# Nanobody substitutions against a Spirosoma YCII-related protein

Target, a YCII-related domain-containing protein from Spirosoma (possibly a single domain of it): MKYVIHAYDHPASLDRRMAVRPAHLDYVRQLKANGQFILGGALLDPDGQMIGSMLMLELESDEQLRQYLLTDPYIVERVWDRIDVKPFRQADV

Starting nanobody (VHH): QVQLQESGGGLVQPGGSLRLSCAASGTTYRRLVMGWYRQAPGKERELVASILSDGYALYAESVEGRFTISRDNVKNTLYLQMNSLKPEDTAMYYCRDELSKSWGQGTQVTVSS

In silico complex, binder last:
């Protein structure tokens, strides 16, 4: 099952985001190595500053989704304030 | 710190319904992943349902279709609507803030004829 995740940073958390980012990227590389990462990156404001993240993951179960949500360094270190998750079906194009 | 207080437990006949509530206080950014757990006598505490801040819900197979987890972010309250209750649902029910690892005190649910 594919999941689309939109995550939004706490107000005034950019310094924390930058400090945690190396750990987050290492974790995403592990997801990619396991075939669980499709794409993702930072959401930007009009001035180009990072204000959140978007990820698309390929997971085998809701339990794997729950484990992701308890493990991602941006979640554990409180960079993200809110997370929106949707199951996703890619269009055949 | 996150503080959690469960309520709404009680004695109910098989096939009955109960609605559990969990009042949460403390910092709001810690409530990204909330859950209901239960512990029957002589058993380990088990996950019943989880809910994200956006309302996306996950259920244990044993309760799917009978229980509904929900949250009110304005009132900072987590709910568990339990329908079609069975004797095997008898347990102490706890709410948890997964990221702060905080537990409530628990509320007893007893399903017996």

The site combined a helical face, including target D62, L65, R66, L69, L70 and I75, with a strand running from D81 to P87 and the loop residues H10 and R78. The nanobody's CDR1 lay toward the loops and the start of the strand, CDR2 spanned strand and helix, and CDR3 met the helical face. Numbering is sequential along each chain, not an antibody scheme.

All structures and binding effects here were computed, not measured. Each mutant was compared with the parent sequence, meaning the best design up to that point.

## 1. L58M

Binder L58, in CDR2, rested against target D62 and R66. Methionine here was predicted to stabilize the complex, and the mutant became the parent sequence. M58 kept both contacts and also reached target L65, probably because its longer, flexible side chain fitted the helix surface better.

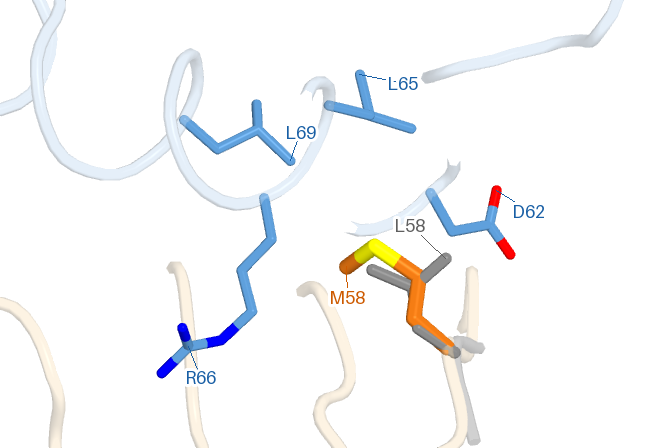
L58M beside target D62, L65, R66 and L69, with the old side chain in gray, the new one in orange and target residues in blue. The close-ups each come from a single predicted structure, whose polar contacts are dashed; the description keeps to bonds found in a majority of the models.

## 2. L32I

In CDR1, binder L32 touched target I83. The switch to isoleucine was predicted to be harmless but brought no gain, so it was not kept. I32 made the same contact, suggesting that either branching pattern suited this hydrophobic spot.

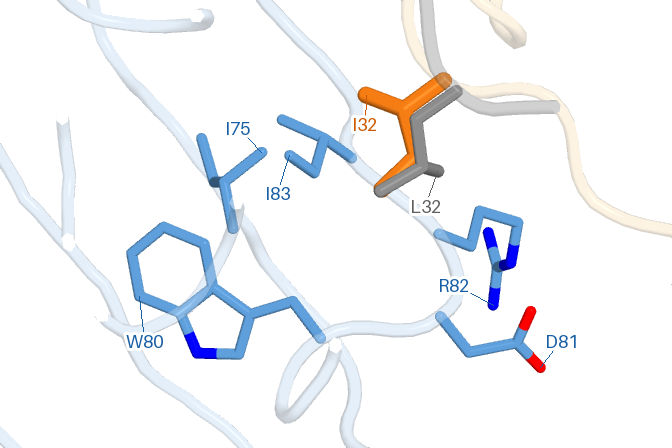
L32I near target I75, W80 and D81 to I83.

## 3. Y29D, S50Y and Y56H

Binder Y29 (CDR1) lay against target H10 and R78. In CDR2, S50 hydrogen-bonded to target R66, and Y56 covered L65, V85 and P87. Together the substitutions were predicted to be very harmful and were dropped. No reliable pose emerged. Lost tyrosine packing or crowding near R66 could have been responsible, but the effects could not be separated.

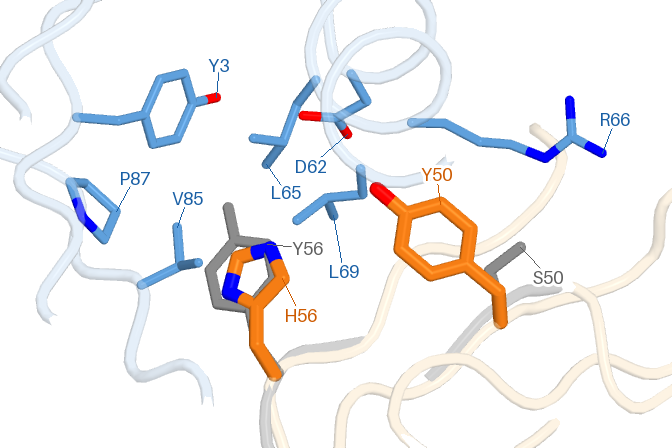
Y56H and S50Y with target residues including L65, R66, V85 and P87.

## 4. L52D

Binder L52, in CDR2, sat against target L69 and V85. Aspartate was expected to hurt badly, and leucine stayed. The mutant could not be placed with confidence, plausibly because a charged group pays a high price for leaving water to sit among hydrophobic side chains.

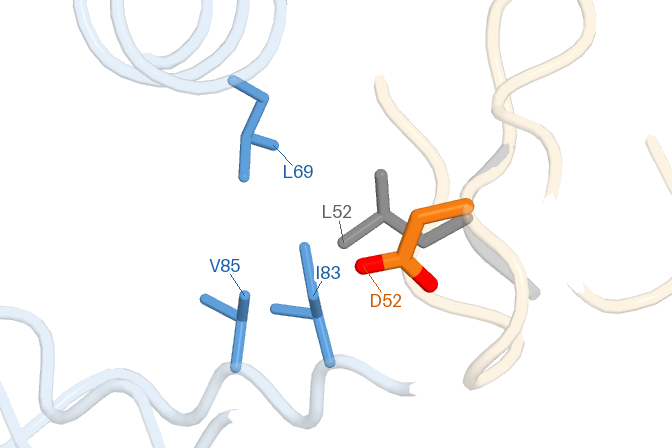
L52D laid onto the earlier design's pose, near target L69, I83 and V85.

## 5. R30K, L99D and S100W

Binder R30 (CDR1) formed a salt bridge with target D81, while in CDR3, L99 contacted I75 and S100 grazed R78. This combination was predicted to destabilize the complex severely and was discarded. Its pose was uncertain. Putting a charge beside hydrophobic I75 was a plausible cause, although L99D was never tested alone.

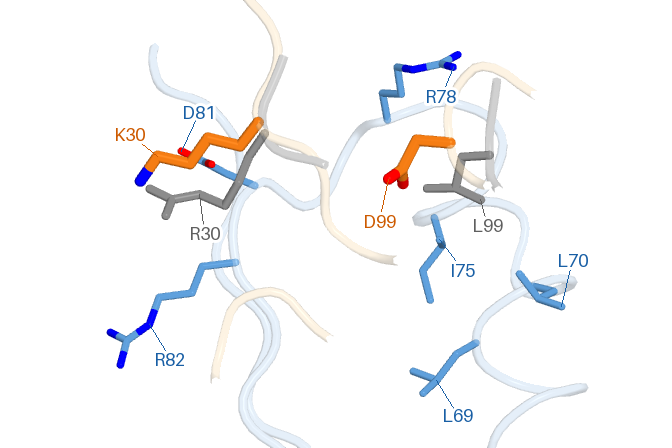
R30K and L99D with target residues including I75, R78 and D81.

## 6. T28S

Binder T28, in CDR1, had no lasting contact with the target. Serine was expected neither to help nor to hurt, and the parent sequence stood. S28 also stayed clear of the target, so the missing methyl group presumably mattered little.

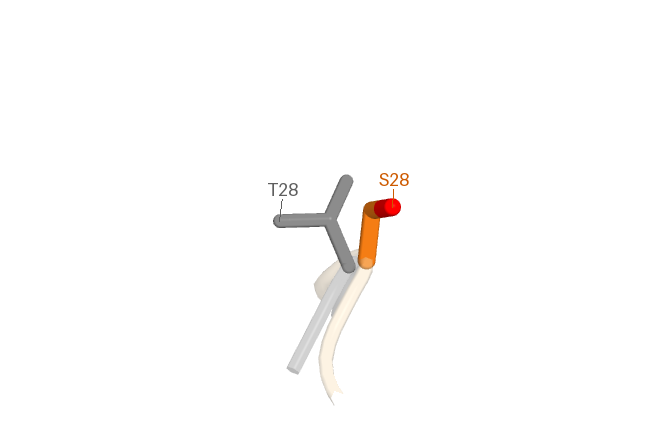
T28S, with no target residue close enough to be drawn.

## 7. R30Q, L32I and G55D

Binder R30 paired with target D81 and L32 touched I83, while G55 in CDR2 had no steady partner. The three substitutions were predicted to be very helpful, and all entered the parent sequence.

Q30 only brushed target D81, and I32 stayed on I83. D55 formed a salt bridge with target K86, despite lying near the like-charged D84. Binder V33 gained target L69, and L52 exchanged V85 for L65 and R66. The S50 hydrogen bond to target R66 and the D54 packing against I83 were lost. Since L32I alone had been neutral, the gain probably involved R30Q, G55D or the combination.

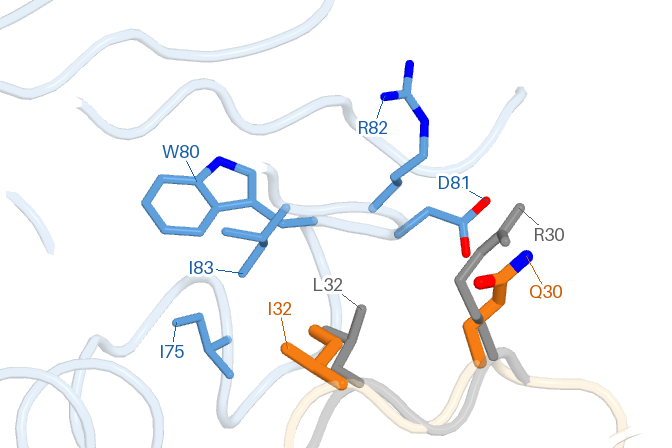
L32I and R30Q near target I75, W80 and D81 to I83.

## 8. S53G

Binder S53, in CDR2, contacted target D84 and V85 and hydrogen-bonded to the V85 backbone. Glycine was expected to help, and it was carried forward. G53 only skimmed target L69 and I83, but neighbouring binder D54 gained packing and a salt bridge with R82, plus a backbone-to-backbone hydrogen bond with I83. Glycine's small size and flexibility may have let the loop settle along the strand.

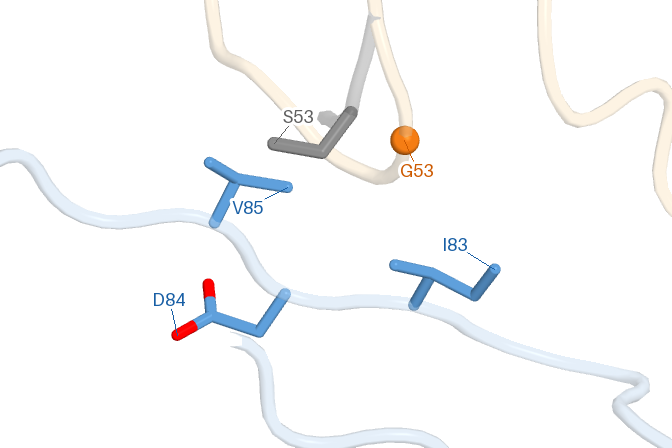
S53G beside target I83, D84 and V85.

## 9. S50D

Binder S50 now made only glancing contact with target R66. Aspartate was predicted to be harmful and was rejected. D50 did form a salt bridge with R66, and binder L99 gained target V76, but M58 lost its contact with R66. The new ion pair may not have repaid that loss and the cost of partly burying a charge.

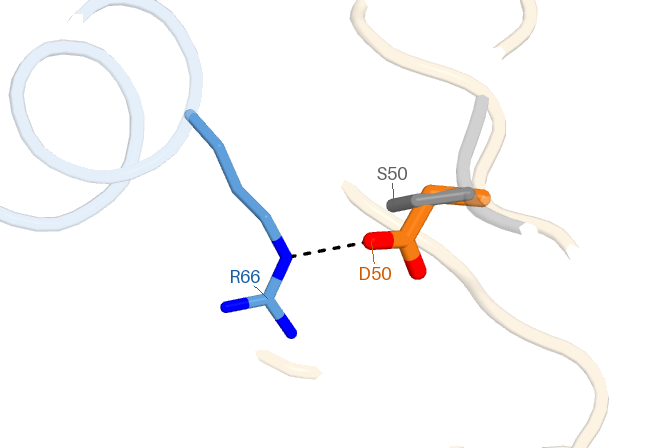
S50D beside target R66.

## 10. Q30M

In the parent sequence, binder Q30 leaned against target D81. Methionine was predicted to be harmless, though no better, and was not adopted. M30 lay against target R78 instead. Binder I32 gained target I75 while Y29 lost H10 and R78, so CDR1 appeared to trade one set of contacts for a comparable one.

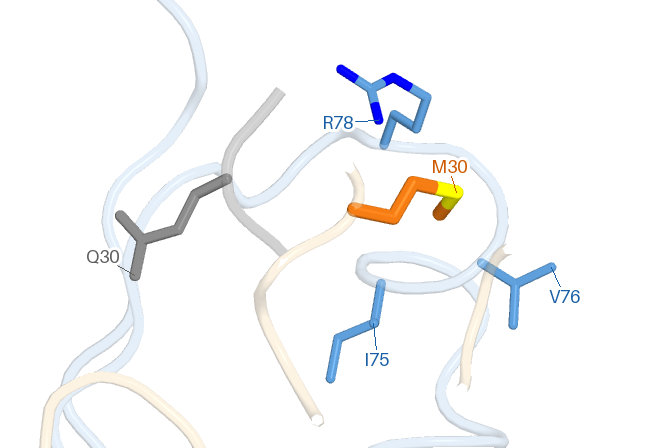
Q30M near target I75, V76 and R78, with the old binder laid onto the new pose.

## 11. Y29W

Binder Y29 touched target H10 and R78. With tryptophan, predicted stability hardly changed, and tyrosine was retained. W29 only grazed R78, and the salt bridge from binder D55 to target K86 disappeared. New contacts from binder Q30, I32 and D54 to target R78, I75 and I83, respectively, may have compensated.

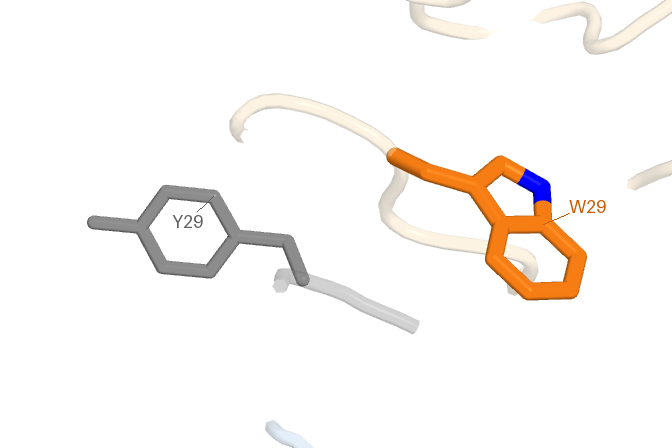
Y29W with the old binder laid onto the new pose and no target residue close enough to be drawn.

## 12. D54G

Binder D54 lay against target R82 and formed a salt bridge with it, sat near the like-charged D84, and shared a backbone hydrogen bond with I83. Glycine was predicted to destabilize the complex and was not kept. Only the backbone bond survived. Lost side-chain contact, or a looser loop with consecutive glycines, could explain the cost.

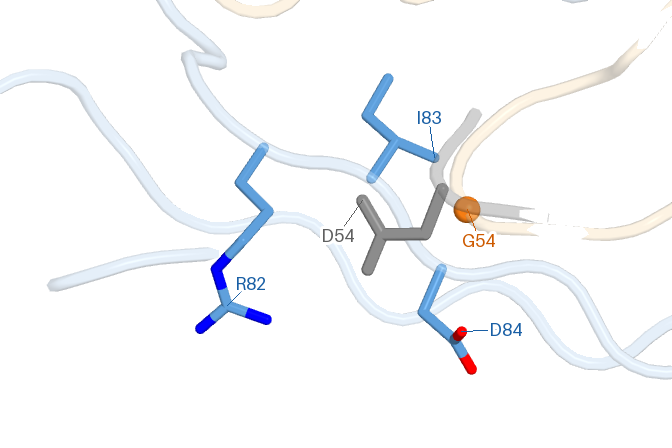
D54G beside target R82, I83 and D84.

## 13. D54V

Valine next replaced the same aspartate, the partner of target R82. This substitution was expected to be harmless, and the parent sequence remained. V54 kept the backbone bond to target I83 and nestled against R82 and D84. Taken with D54G, this suggested that having a side chain mattered more than its charge. Relief of the repulsion from D84 may also have offset the lost salt bridge.

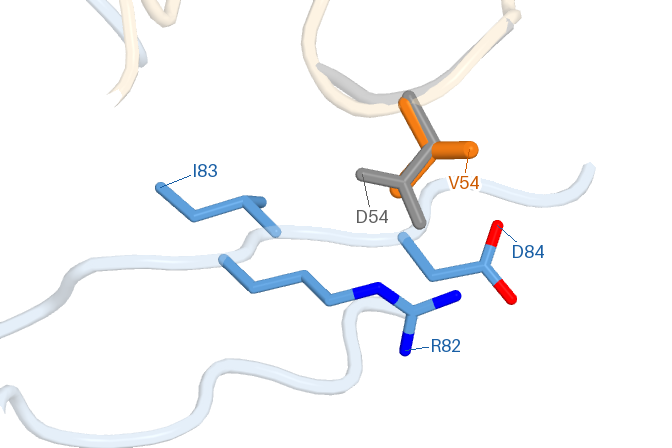
D54V beside target R82, I83 and D84.

## 14. Q30W

Binder Q30, which contacted target D81, was enlarged to tryptophan. The predicted effect was neutral, so glutamine stayed. W30 reached target V76 and R78, and binder I32 gained I75, while Y29 again lost H10 and R78. Binder D54 shifted its packing from target R82 to I83 and hydrogen-bonded to that residue's backbone. As with methionine, the exchanges seemed to balance.

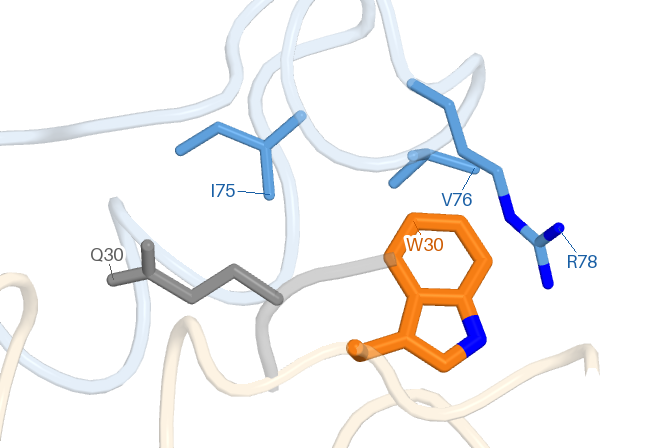
Q30W near target I75, V76 and R78, with the old binder laid onto the new pose.

## 15. L52F, M58A and L99I

Binder L52 contacted target L65, R66 and L69, M58 contacted D62 and R66, and L99 contacted L70, I75 and R78. The set was expected to hurt and was not carried forward.

F52 added target V85, but A58 kept only D62 and I99 only I75. Binder R31 gained packing against the like-charged target R82 and a backbone bond to I83, while V33 lost L70 and Y29 lost H10 and R78. Thinner coverage of the helical face was a likely cause, though no single substitution could be blamed.

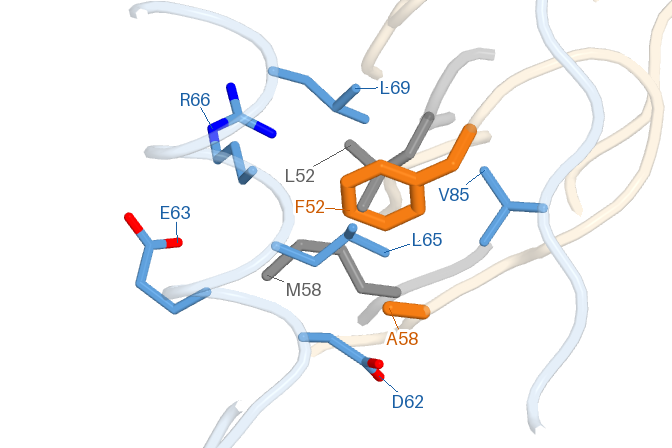
L52F and M58A with target residues including D62, L65, R66, L69 and V85.

## 16. E98Y

In CDR3, binder E98 formed a salt bridge with target R66 and touched L70. Tyrosine was predicted to be harmful, so glutamate remained. Y98 contacted both residues but offered R66 a neutral hydrogen bond in place of the ion pair. The hydrogen bond from binder framework residue Y37 to R66 was also lost, and CDR1 contacts shifted. The arginine probably favored the original charged arrangement.

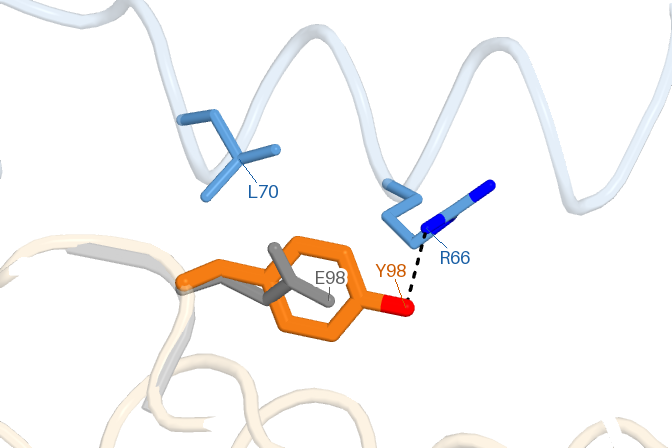
E98Y beside target R66 and L70.

## 17. V33L

Binder V33, in CDR1, sat against target L69 and L70. Predicted stability fell with leucine, which was rejected. L33 additionally reached target R66 and binder I32 gained I75, but binder E98 lost L70 and Y29 lost H10. The larger side chain may have crowded a spot that valine already filled.

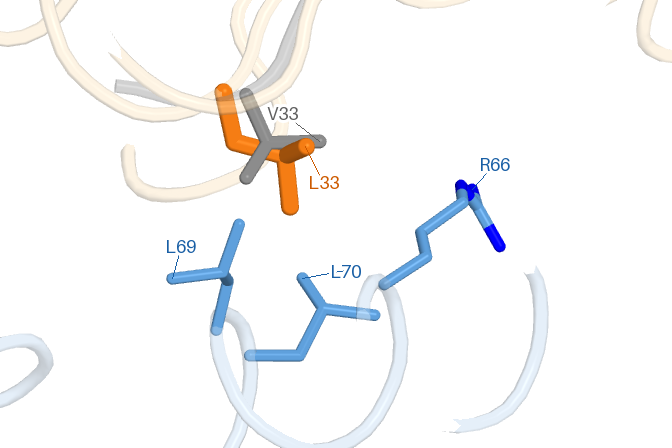
V33L beside target R66, L69 and L70.

## 18. M58N

Binder M58 lay across target D62 and R66. Asparagine was expected to hurt and was not adopted. N58 hydrogen-bonded to D62 but gave up the packing, binder E98 lost target L70, and CDR1 contacts shifted. Alongside L58M, this suggested that a long nonpolar side chain served better here than a short polar one.

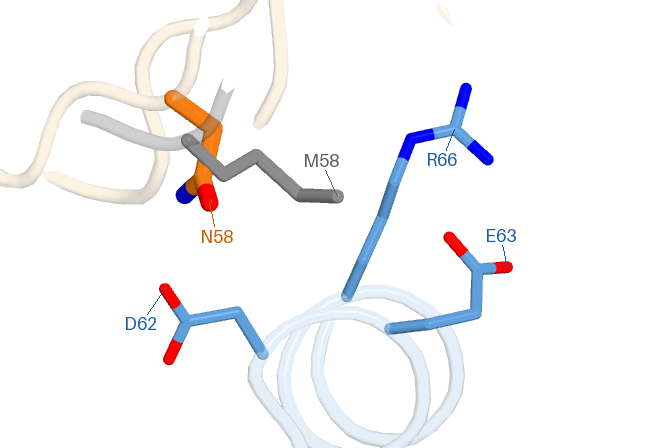
M58N beside target D62, E63 and R66.

## What the predictions favored

The best design was the mutant from section 8, carrying R30Q, L32I, S53G, G55D and L58M. It was predicted to bind far better than the starting nanobody, with a confidently modelled interface.

Final sequence: QVQLQESGGGLVQPGGSLRLSCAASGTTYQRIVMGWYRQAPGKERELVASILGDDYAMYAESVEGRFTISRDNVKNTLYLQMNSLKPEDTAMYYCRDELSKSWGQGTQVTVSS

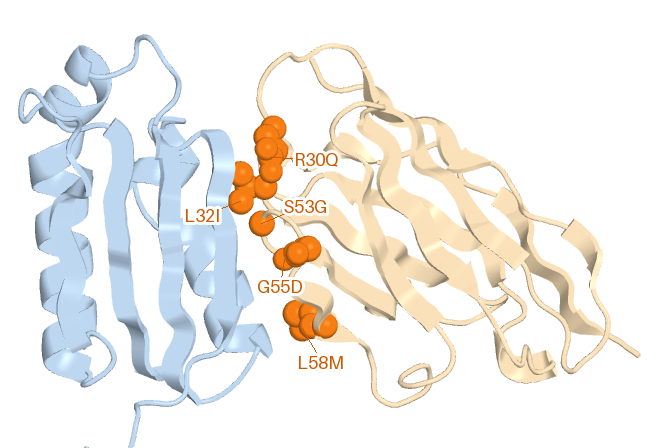
The final complex, with the target in pale blue, the binder in pale orange and side chains that differ from the start as orange spheres.

On the helical face, the predictions favored well-fitted nonpolar side chains: binder V33 against target L69 and L70, L52 against L65, R66 and L69, and M58 across D62 and R66. Target R66 was best served by the charge of binder E98, with a hydrogen bond from Y37. Binder Y56 covered target Y3, D62, L65, V85 and P87, and L99 covered L70, I75 and R78, although neither was varied alone.

Along the strand, the predictions favored glycine at binder position 53, followed by aspartate or valine at 54 with its backbone bonded to target I83. Leucine and isoleucine both suited binder position 32. Binder D55 paired with target K86, but its own contribution was never isolated. Binder positions 28 to 30 tolerated the single substitutions tried.

The changes to avoid on the binder, by these predictions, were aspartate at 52 above all, then aspartate at 50, leucine at 33, glycine at 54, asparagine at 58 and tyrosine at 98. A new salt bridge or hydrogen bond did not pay off when it came with lost packing on the helix.